Side-chain swaps in a nanobody against a transglutaminase-like protein

The target is a transglutaminase-like domain-containing protein from Fibrobacteraceae: MTDLTANAPFTKLAKEKGVTTWEALKDYVANLPYGRTSNPKDLSLVLQEGRGTCSGKHAILACIAKENSIPDVHLMVSAFKMSAESTPKVQDVLEHFHLDYIPEAHCYLKENGKFEDYTRPGKFIEDFENTILDTKELTDPENVAVEKTAYHKQFIEKWLDEMFLPYSPEEMWRIREACIMSLSE

The starting binder is a nanobody (VHH): DVQLVESGGGLVQAGGSLRLSCAASGFDIRDSLTYWGRQAPGKGREWVSFIFGPRGLTAYASSVKGRFTISRDNAKNTLYLQMNNLKPEDTALYYCAKVDDDYLEYSRSWGQGTQVTVSS

A model of the two together, with the target as the first chain:
């Protein structure tokens, strides 16, 4: 077990919640309700408001790992296949636009070379690792919201061109939004 | 403030037609996903159709494809749904909705809806 001993801002917030080890922190964050904070650019709100998205949850963990010099903790983002197979509710939208999948973005950690996902208790999606199209390390966790969105849109733009699809990046982003809307029914 | 006001619902016999309108204010319907949904008695909400982008790309739920046509008038900031060959199972409260950019996965603005009742 790795004690959280740093005299640093995010670590102090974790201790105020009674969380004193790295292992307990990962479990604590995974069990926070999923949702956006009032300001995604302020990672302290993940702990203060007690909620986060995949990007906020994994970024606060990466920050605290860095504060405590915990080795081999890397903040990652992957583009993955959001397809009817991985995400059945998006089938109608995908079929209408003649798409097999849409690249969606997901943040997680790589710890000691291993995929670790603290988005929620249990798996993010079944067989997630086999759906991955591309992976990038994010090196500024406090800027995760901006970096994830930029990565996602840049990947989609490049992917559209490589696949010779007849949609602009803006159009594909709207089709993606329609897929996301279908998930929340 | 975002407002969505539906109109054009009513009682119609099976096989008939209705045209729904959704007047939007407080945002431009071109700048976000704006769509028609419906809620049948005792059922959850389901999406019906959307239109987006400069060239007006459309999508339809499989249950209405070929019978319903979505359109918009950007100058009037208004969304339309032409419903043809109506069936009793199309009976529902029809509403328009906007995906809010601040809450892409968790929040939508909804109109009050307009009732469509299809008699056999």
């Amino acid at each position: 077990m790795t004690d959280l001993t740093a005299n640093a801002p995010f670590t102090k917030l974790a201790k105020e919640k009674g969380v004193t080890t790295w292992e307990a922190l990962k479990d604590y964050v995974a069990n926070l309700p999923y949702g956006r904070t009032s300001n995604p650019k302020d990672l302290s709100l993940v702990l203060q408001e007690g909620r986060g998205t995949c990007s906020g949850k994994h970024a606060i963990l990466a920050c605290i790992a860095k504060e405590n010099s915990i080795p081999d903790v890397h903040l990652m983002v992957s583009a993955f296949k959001m397809s009817a197979e991985s995400t059945p509710k998006v089938q109608d939208v995908l079929e209408h636009f003649h798409l097999d999948y849409i690249p969606e973005a997901h943040c997680y950690l790589k710890e000691n070379g291993k995929f670790e996902d603290y988005t929620r208790p249990g798996k993010f999606i079944e067989d997630f690792e086999n759906t991955i199209l591309d992976t990038k390390e994010l090196t500024d966790p406090e800027n995760v919201a901006v970096e994830k969105t930029a990565y996602h849109k840049q990947f989609i733009e490049k992917w559209l061109d490589e696949m010779f699809l007849p949609y602009s990046p803006e159009e594909m982003w709207r089709i993606r939004e329609a897929c996301i809307m279908s998930l929340s029914e | 403030d975002v407002q969505l006001v539906e109109s054009g619902g009513g009682l119609v016999q099976a096989g008939g037609s209705l045209r729904l309108s959704c007047a939007a204010s407080g945002f431009d319907i071109r700048d976000s996903l704006t769509y028609w949904g419906r809620q049948a008695p005792g059922k959850g909400r389901e999406w019906v159709s959307f239109i987006f982008g400069p060239r007006g790309l459309t999508a339809y739920a499989s249950s209405v494809k070929g019978r319903f046509t979505i359109s918009r008038d950007n100058a009037k900031n208004t969304l339309y749904l032409q419903m043809n060959n109506l069936k009793p199972e199309d009976t529902a409260l029809y509403y328009c909705a906007k995906v809010d950019d601040d809450y892409l996965e968790y929040s939508r603005s909804w109109g009050q809806g307009t009732q469509v009742t299809v008699s056999s």

The site is largely helical. The binder's CDR1 and CDR2 loops meet target H96, F97 and the stretch from P166 to M181, which mixes charged and nonpolar side chains. Numbering is sequential along each chain and follows no antibody scheme. All structures and binding effects described here are computed, not measured. Each candidate is made from and compared with the template, the best design so far.

What happens with D31Y+Y35L? In CDR1, the backbone of D31 hydrogen-bonds to target R174, and Y35 rests against target M181.

Result: Predicted binding is weaker, and the template stays. The candidate cannot be placed reliably on the target, so its contacts offer no explanation, and neither swap can be blamed alone.

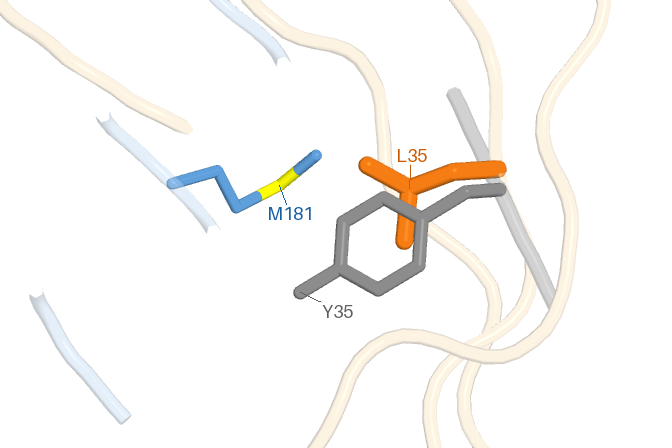
Y35L beside target M181, with the old side chain gray, the new one orange and the target's residues blue. The close-ups each come from a single predicted structure, whose polar contacts are dashed; only those that persist from model to model count as bonds in the text.

How does R55M fare? This CDR2 arginine forms a salt bridge with target E171 and a hydrogen bond to the backbone of target P166.

Result: The swap is predicted to be damaging and is dropped. The modelled pose is uncertain, but neutral methionine can replace neither polar interaction, which is the likely cost.

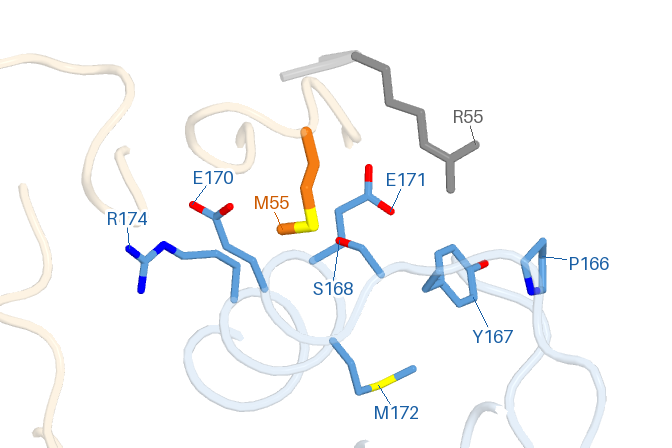
R55M laid onto the earlier design's pose, near target P166, Y167 and E171.

What does L104G do? L104, in CDR3, only grazes target R36.

Result: Predicted binding is far stronger, and this candidate becomes the template. The G104 backbone hydrogen-bonds to target R176. Elsewhere, binder D101 gains a hydrogen bond to target W173, while binder Y35 and W47 reach target E185 and S182, respectively. Glycine has no side chain and allows unusual backbone angles, which probably lets the loop settle against the helix.

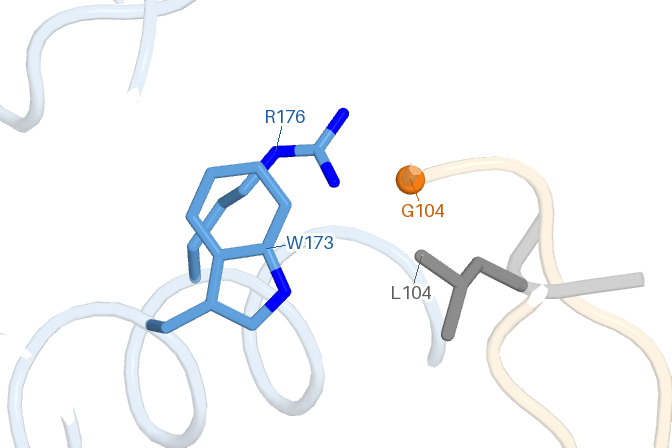
L104G near target W173 and R176, with the old binder laid onto the new pose.

What follows from F50N? The ring of F50, in CDR2, lies against target A178 and M181.

Result: The candidate is predicted to bind more weakly and is set aside. N50 keeps only a faint contact with target A178. A small polar amide seems a poor substitute for a ring covering this nonpolar patch.

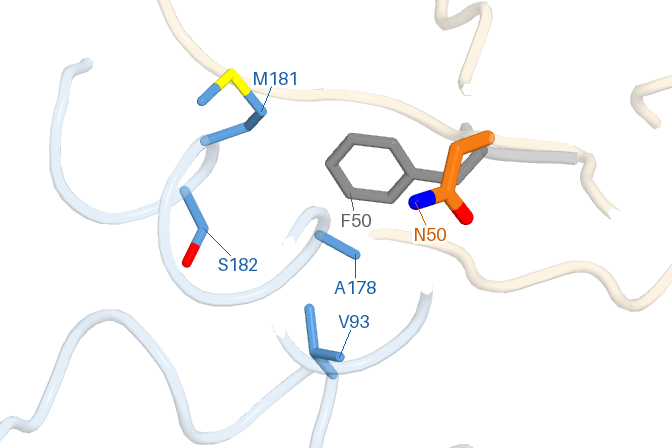
F50N with target V93, A178, M181 and S182.

How does T58V compare? T58, in CDR2, brushes target H96 and F97.

Result: The swap is predicted to be tolerated, with no clear gain, so the template keeps threonine. V58 hydrogen-bonds to target H96 through its backbone, which needs no particular side chain. The similar shapes of valine and threonine may explain the indifference.

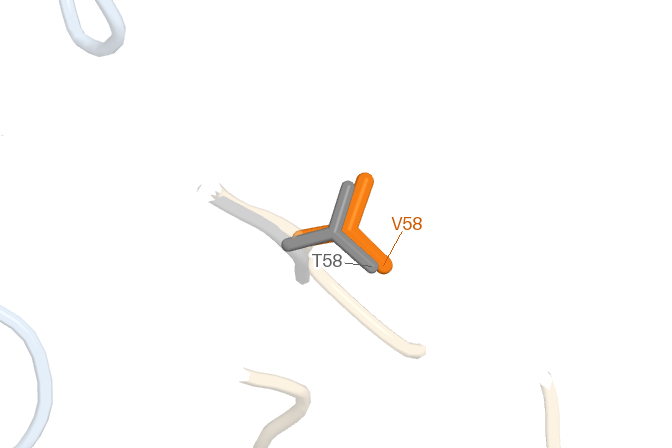
T58V, with no target residue close enough to be drawn.

What is the effect of Y103M? This CDR3 tyrosine contacts target K41, A145 and V146, and its backbone hydrogen-bonds to target T149.

Result: Predicted binding is weaker, so tyrosine stays. M103 retains the same partners, although binder S107 loses its packing against target R36. The contacts explain little here; a rigid ring may brace the loop better than a flexible chain.

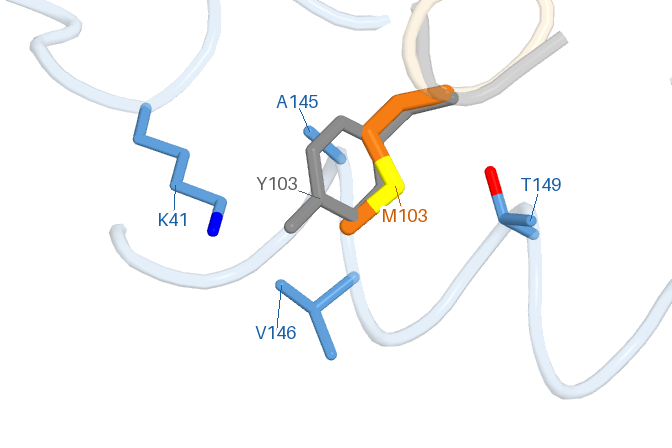
Y103M among target K41, A145, V146 and T149.

What comes of Y106V? Y106, in CDR3, hydrogen-bonds to target R176 and lies along target R176, E177, I180 and M181.

Result: The swap is predicted to be advantageous and joins the template. V106 touches just the nonpolar pair, target I180 and M181, and binder D101 now sits against target E177. A compact hydrophobic group may fit this patch while leaving neighbors room, so a longer list of contacts need not mean a better fit.

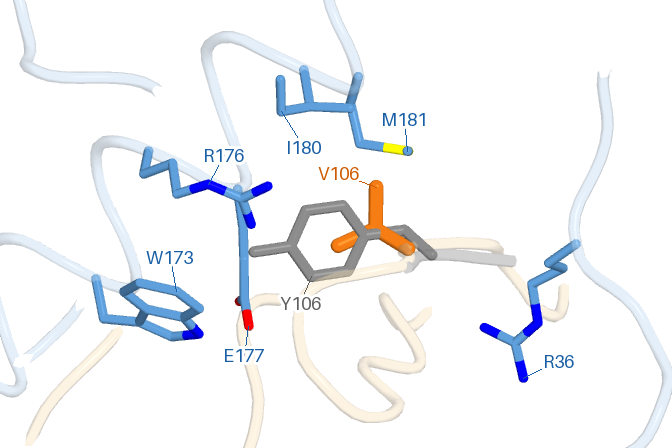
Y106V with target R176, E177, I180 and M181.

Where does D102S leave the design? D102, in CDR3, leans on target P40.

Result: Predicted binding is about the same, and the swap is not kept. S102 only skims target R36 and P40. Binder Y103 picks up contact with target P40 as binder S107 loses packing on target R36, so the changes may offset each other.

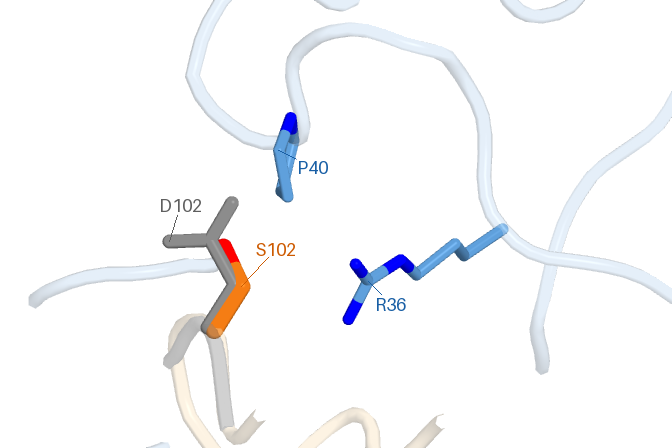
D102S beside target R36 and P40.

What happens with S32T+R108L? S32, in CDR1, scarcely reaches target R174. R108, in CDR3, contacts target M181, hydrogen-bonds to target S184 and forms a salt bridge with target E185.

Result: The pair is predicted to be tolerated, and the template is unchanged. T32 remains marginal, and L108 keeps only target M181. Nearby contacts shuffle: binder W47 gains target M181, for example, while binder V99 and V106 lose it. The arginine's polar links appear dispensable, perhaps because water competes for them.

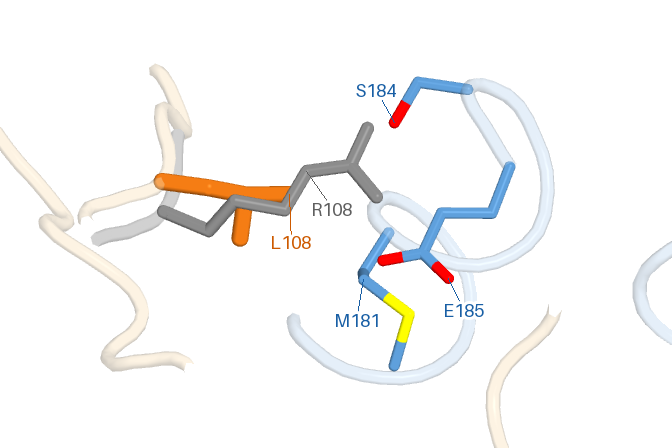
R108L with target M181, S184 and E185.

How does D102S+G104P fare? In the template, D102 touches target P40, and the G104 backbone bonds to target R176.

Result: Together the swaps are predicted to be damaging, and both are dropped. The loop rearranges, with P104 against target R36, P40 and T53, and S102 bonding to target R176 and E177. Binder D101 trades its bond to target W173 for a salt bridge with target R36. Since D102S alone is tolerated on this template, suspicion falls on proline, which restricts the backbone and lacks an amide hydrogen.

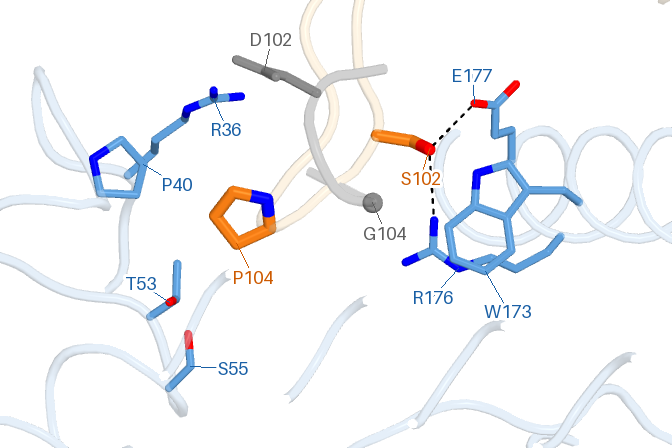
D102S+G104P near target R36, P40, T53, R176 and E177, with the old binder laid onto the new pose.

What does A59L do? This CDR2 alanine sits against target H96 and F97.

Result: Predicted binding hardly changes, and alanine stays. L59 meets target V93 and H96, but binder W47 loses target D92 and V93, and binder F52 loses target E171. The larger side chain seems merely to redistribute the packing.

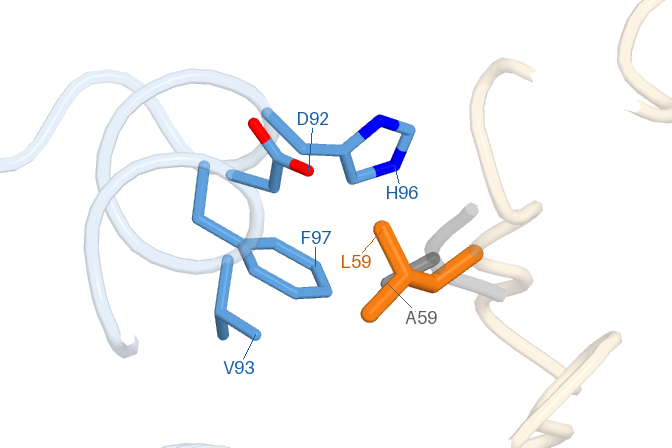
A59L with target D92, V93, H96 and F97.

How does G104Q compare? The template's glycine meets the target through its backbone hydrogen bond to R176.

Result: Weaker binding is predicted, so glycine remains. Q104 keeps that bond, reaches target K148 and W173, and hydrogen-bonds to target T149 and H152. However, binder Y103 and E105 lose their backbone bonds to target T149 and R36, respectively. As with leucine and proline, a side chain here probably keeps the surrounding loop from seating well.

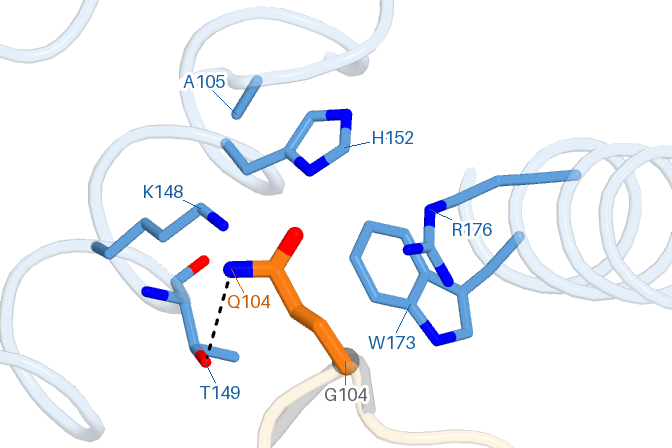
G104Q among target K148, T149, H152, W173 and R176.

What follows from S32V+R108A? S32 lies at the fringe of target R174, while R108 engages target M181, S184 and E185.

Result: This pair is predicted to be advantageous, and both swaps enter the template. V32 still only grazes target R174, A108 retains just target M181, and binder E105 loses contact with target P40. These contacts do not explain the gain, and neither swap is tested alone, so the credit belongs to the pair.

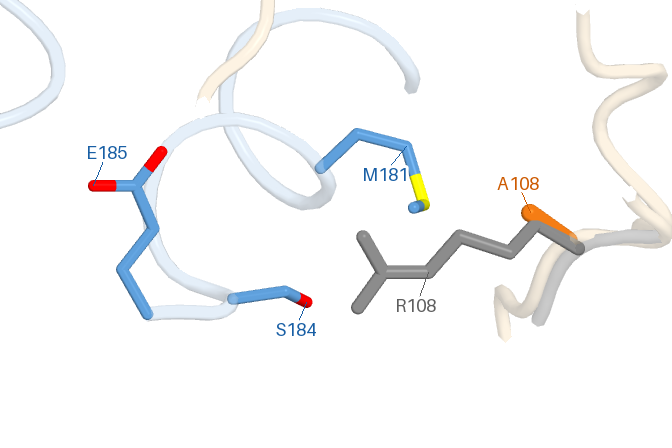
R108A beside target M181, S184 and E185.

What is the effect of S107L? This CDR3 serine touches target R36 and hydrogen-bonds to it.

Result: The swap is predicted to be tolerated but is not carried forward. L107 touches target R36 without the hydrogen bond, and binder D102 loses its salt bridge to that arginine. New contacts from binder E105 to target P40 and binder V106 to target E177 may compensate.

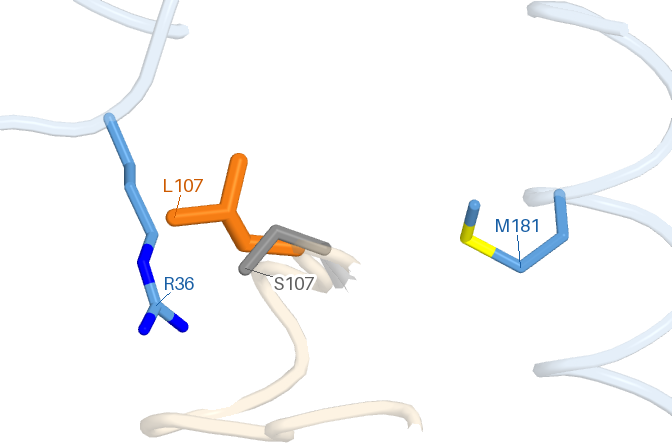
S107L with target R36 and M181.

What comes of D101L? D101, in CDR3, hydrogen-bonds to target W173 and lies against target E177, which shares its negative charge.

Result: Predicted binding is weaker, and the template stands. L101 still touches target E177, but the bond to target W173 disappears, as does the backbone bond from binder E105 to target R36. Those losses apparently outweigh any relief from charge repulsion.

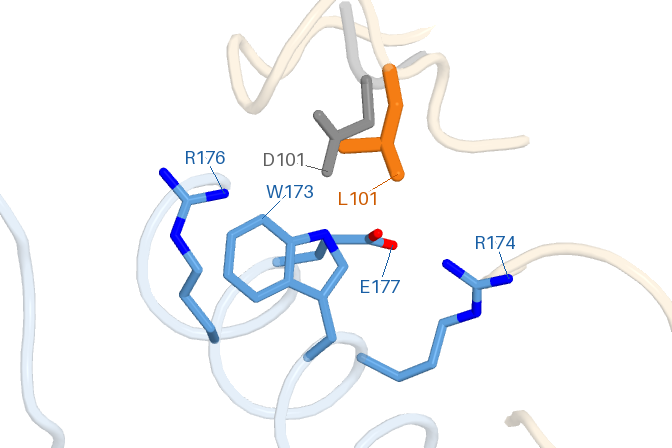
D101L near target W173, R174, R176 and E177.

How does D101Y fare? It replaces the same aspartate, bonded to target W173 and close to target E177.

Result: The swap is predicted to be damaging and is not kept. Y101 rests on target T149 and W173 and hydrogen-bonds to the threonine. Binder E105 loses its backbone bond to target R36, and binder S107 its packing there. Both replacements at 101 give up the hydrogen bond to target W173, suggesting that the short aspartate helps position the loop.

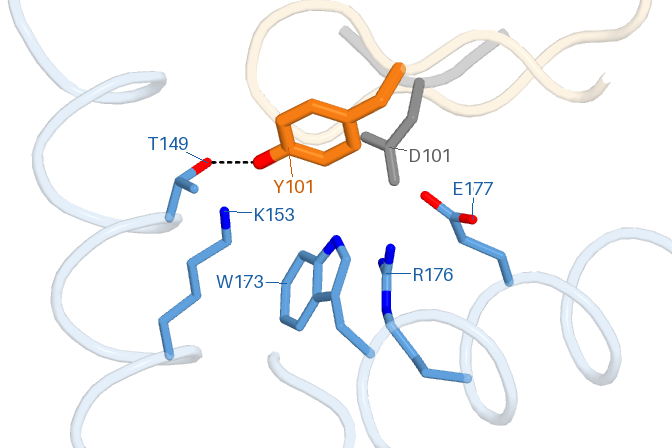
D101Y with target T149, W173 and E177.

The best design overall carries S32V+L104G+Y106V+R108A. Its predicted binding is far stronger than the start's, and its interface is modelled with confidence.

Its sequence is: DVQLVESGGGLVQAGGSLRLSCAASGFDIRDVLTYWGRQAPGKGREWVSFIFGPRGLTAYASSVKGRFTISRDNAKNTLYLQMNNLKPEDTALYYCAKVDDDYGEVSASWGQGTQVTVSS

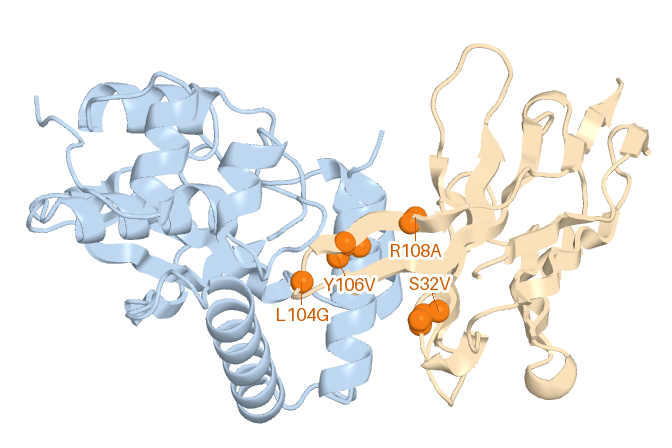
The whole final complex, with the target pale blue, the binder pale orange and the side chains that differ from the start as orange spheres.

Against this target, the predictions favor nonpolar cover for the helical surface. Binder F50 supplies a ring over target A178 and M181, and a compact V106 suits target I180 and M181. Binder L33, W47, F52 and L57 also line the modelled interface, though no candidate varies them. At the edge, arginine is preferred at binder position 55, facing target E171 and the P166 backbone.

In CDR3, the predictions favor a loop whose backbone can bond to target R36, T149 and R176, with glycine at 104, tyrosine at 103 and aspartate at 101. Binder V32 and A108 are favored together, while positions 58, 59, 102 and 107 tolerate the single swaps tried. The changes to avoid are a small polar residue at 50, loss of the arginine at 55, D31Y+Y35L as a pair, bulky neutral residues at 101, methionine at 103, and added bulk or rigidity at 104, even when the new side chain makes contacts of its own.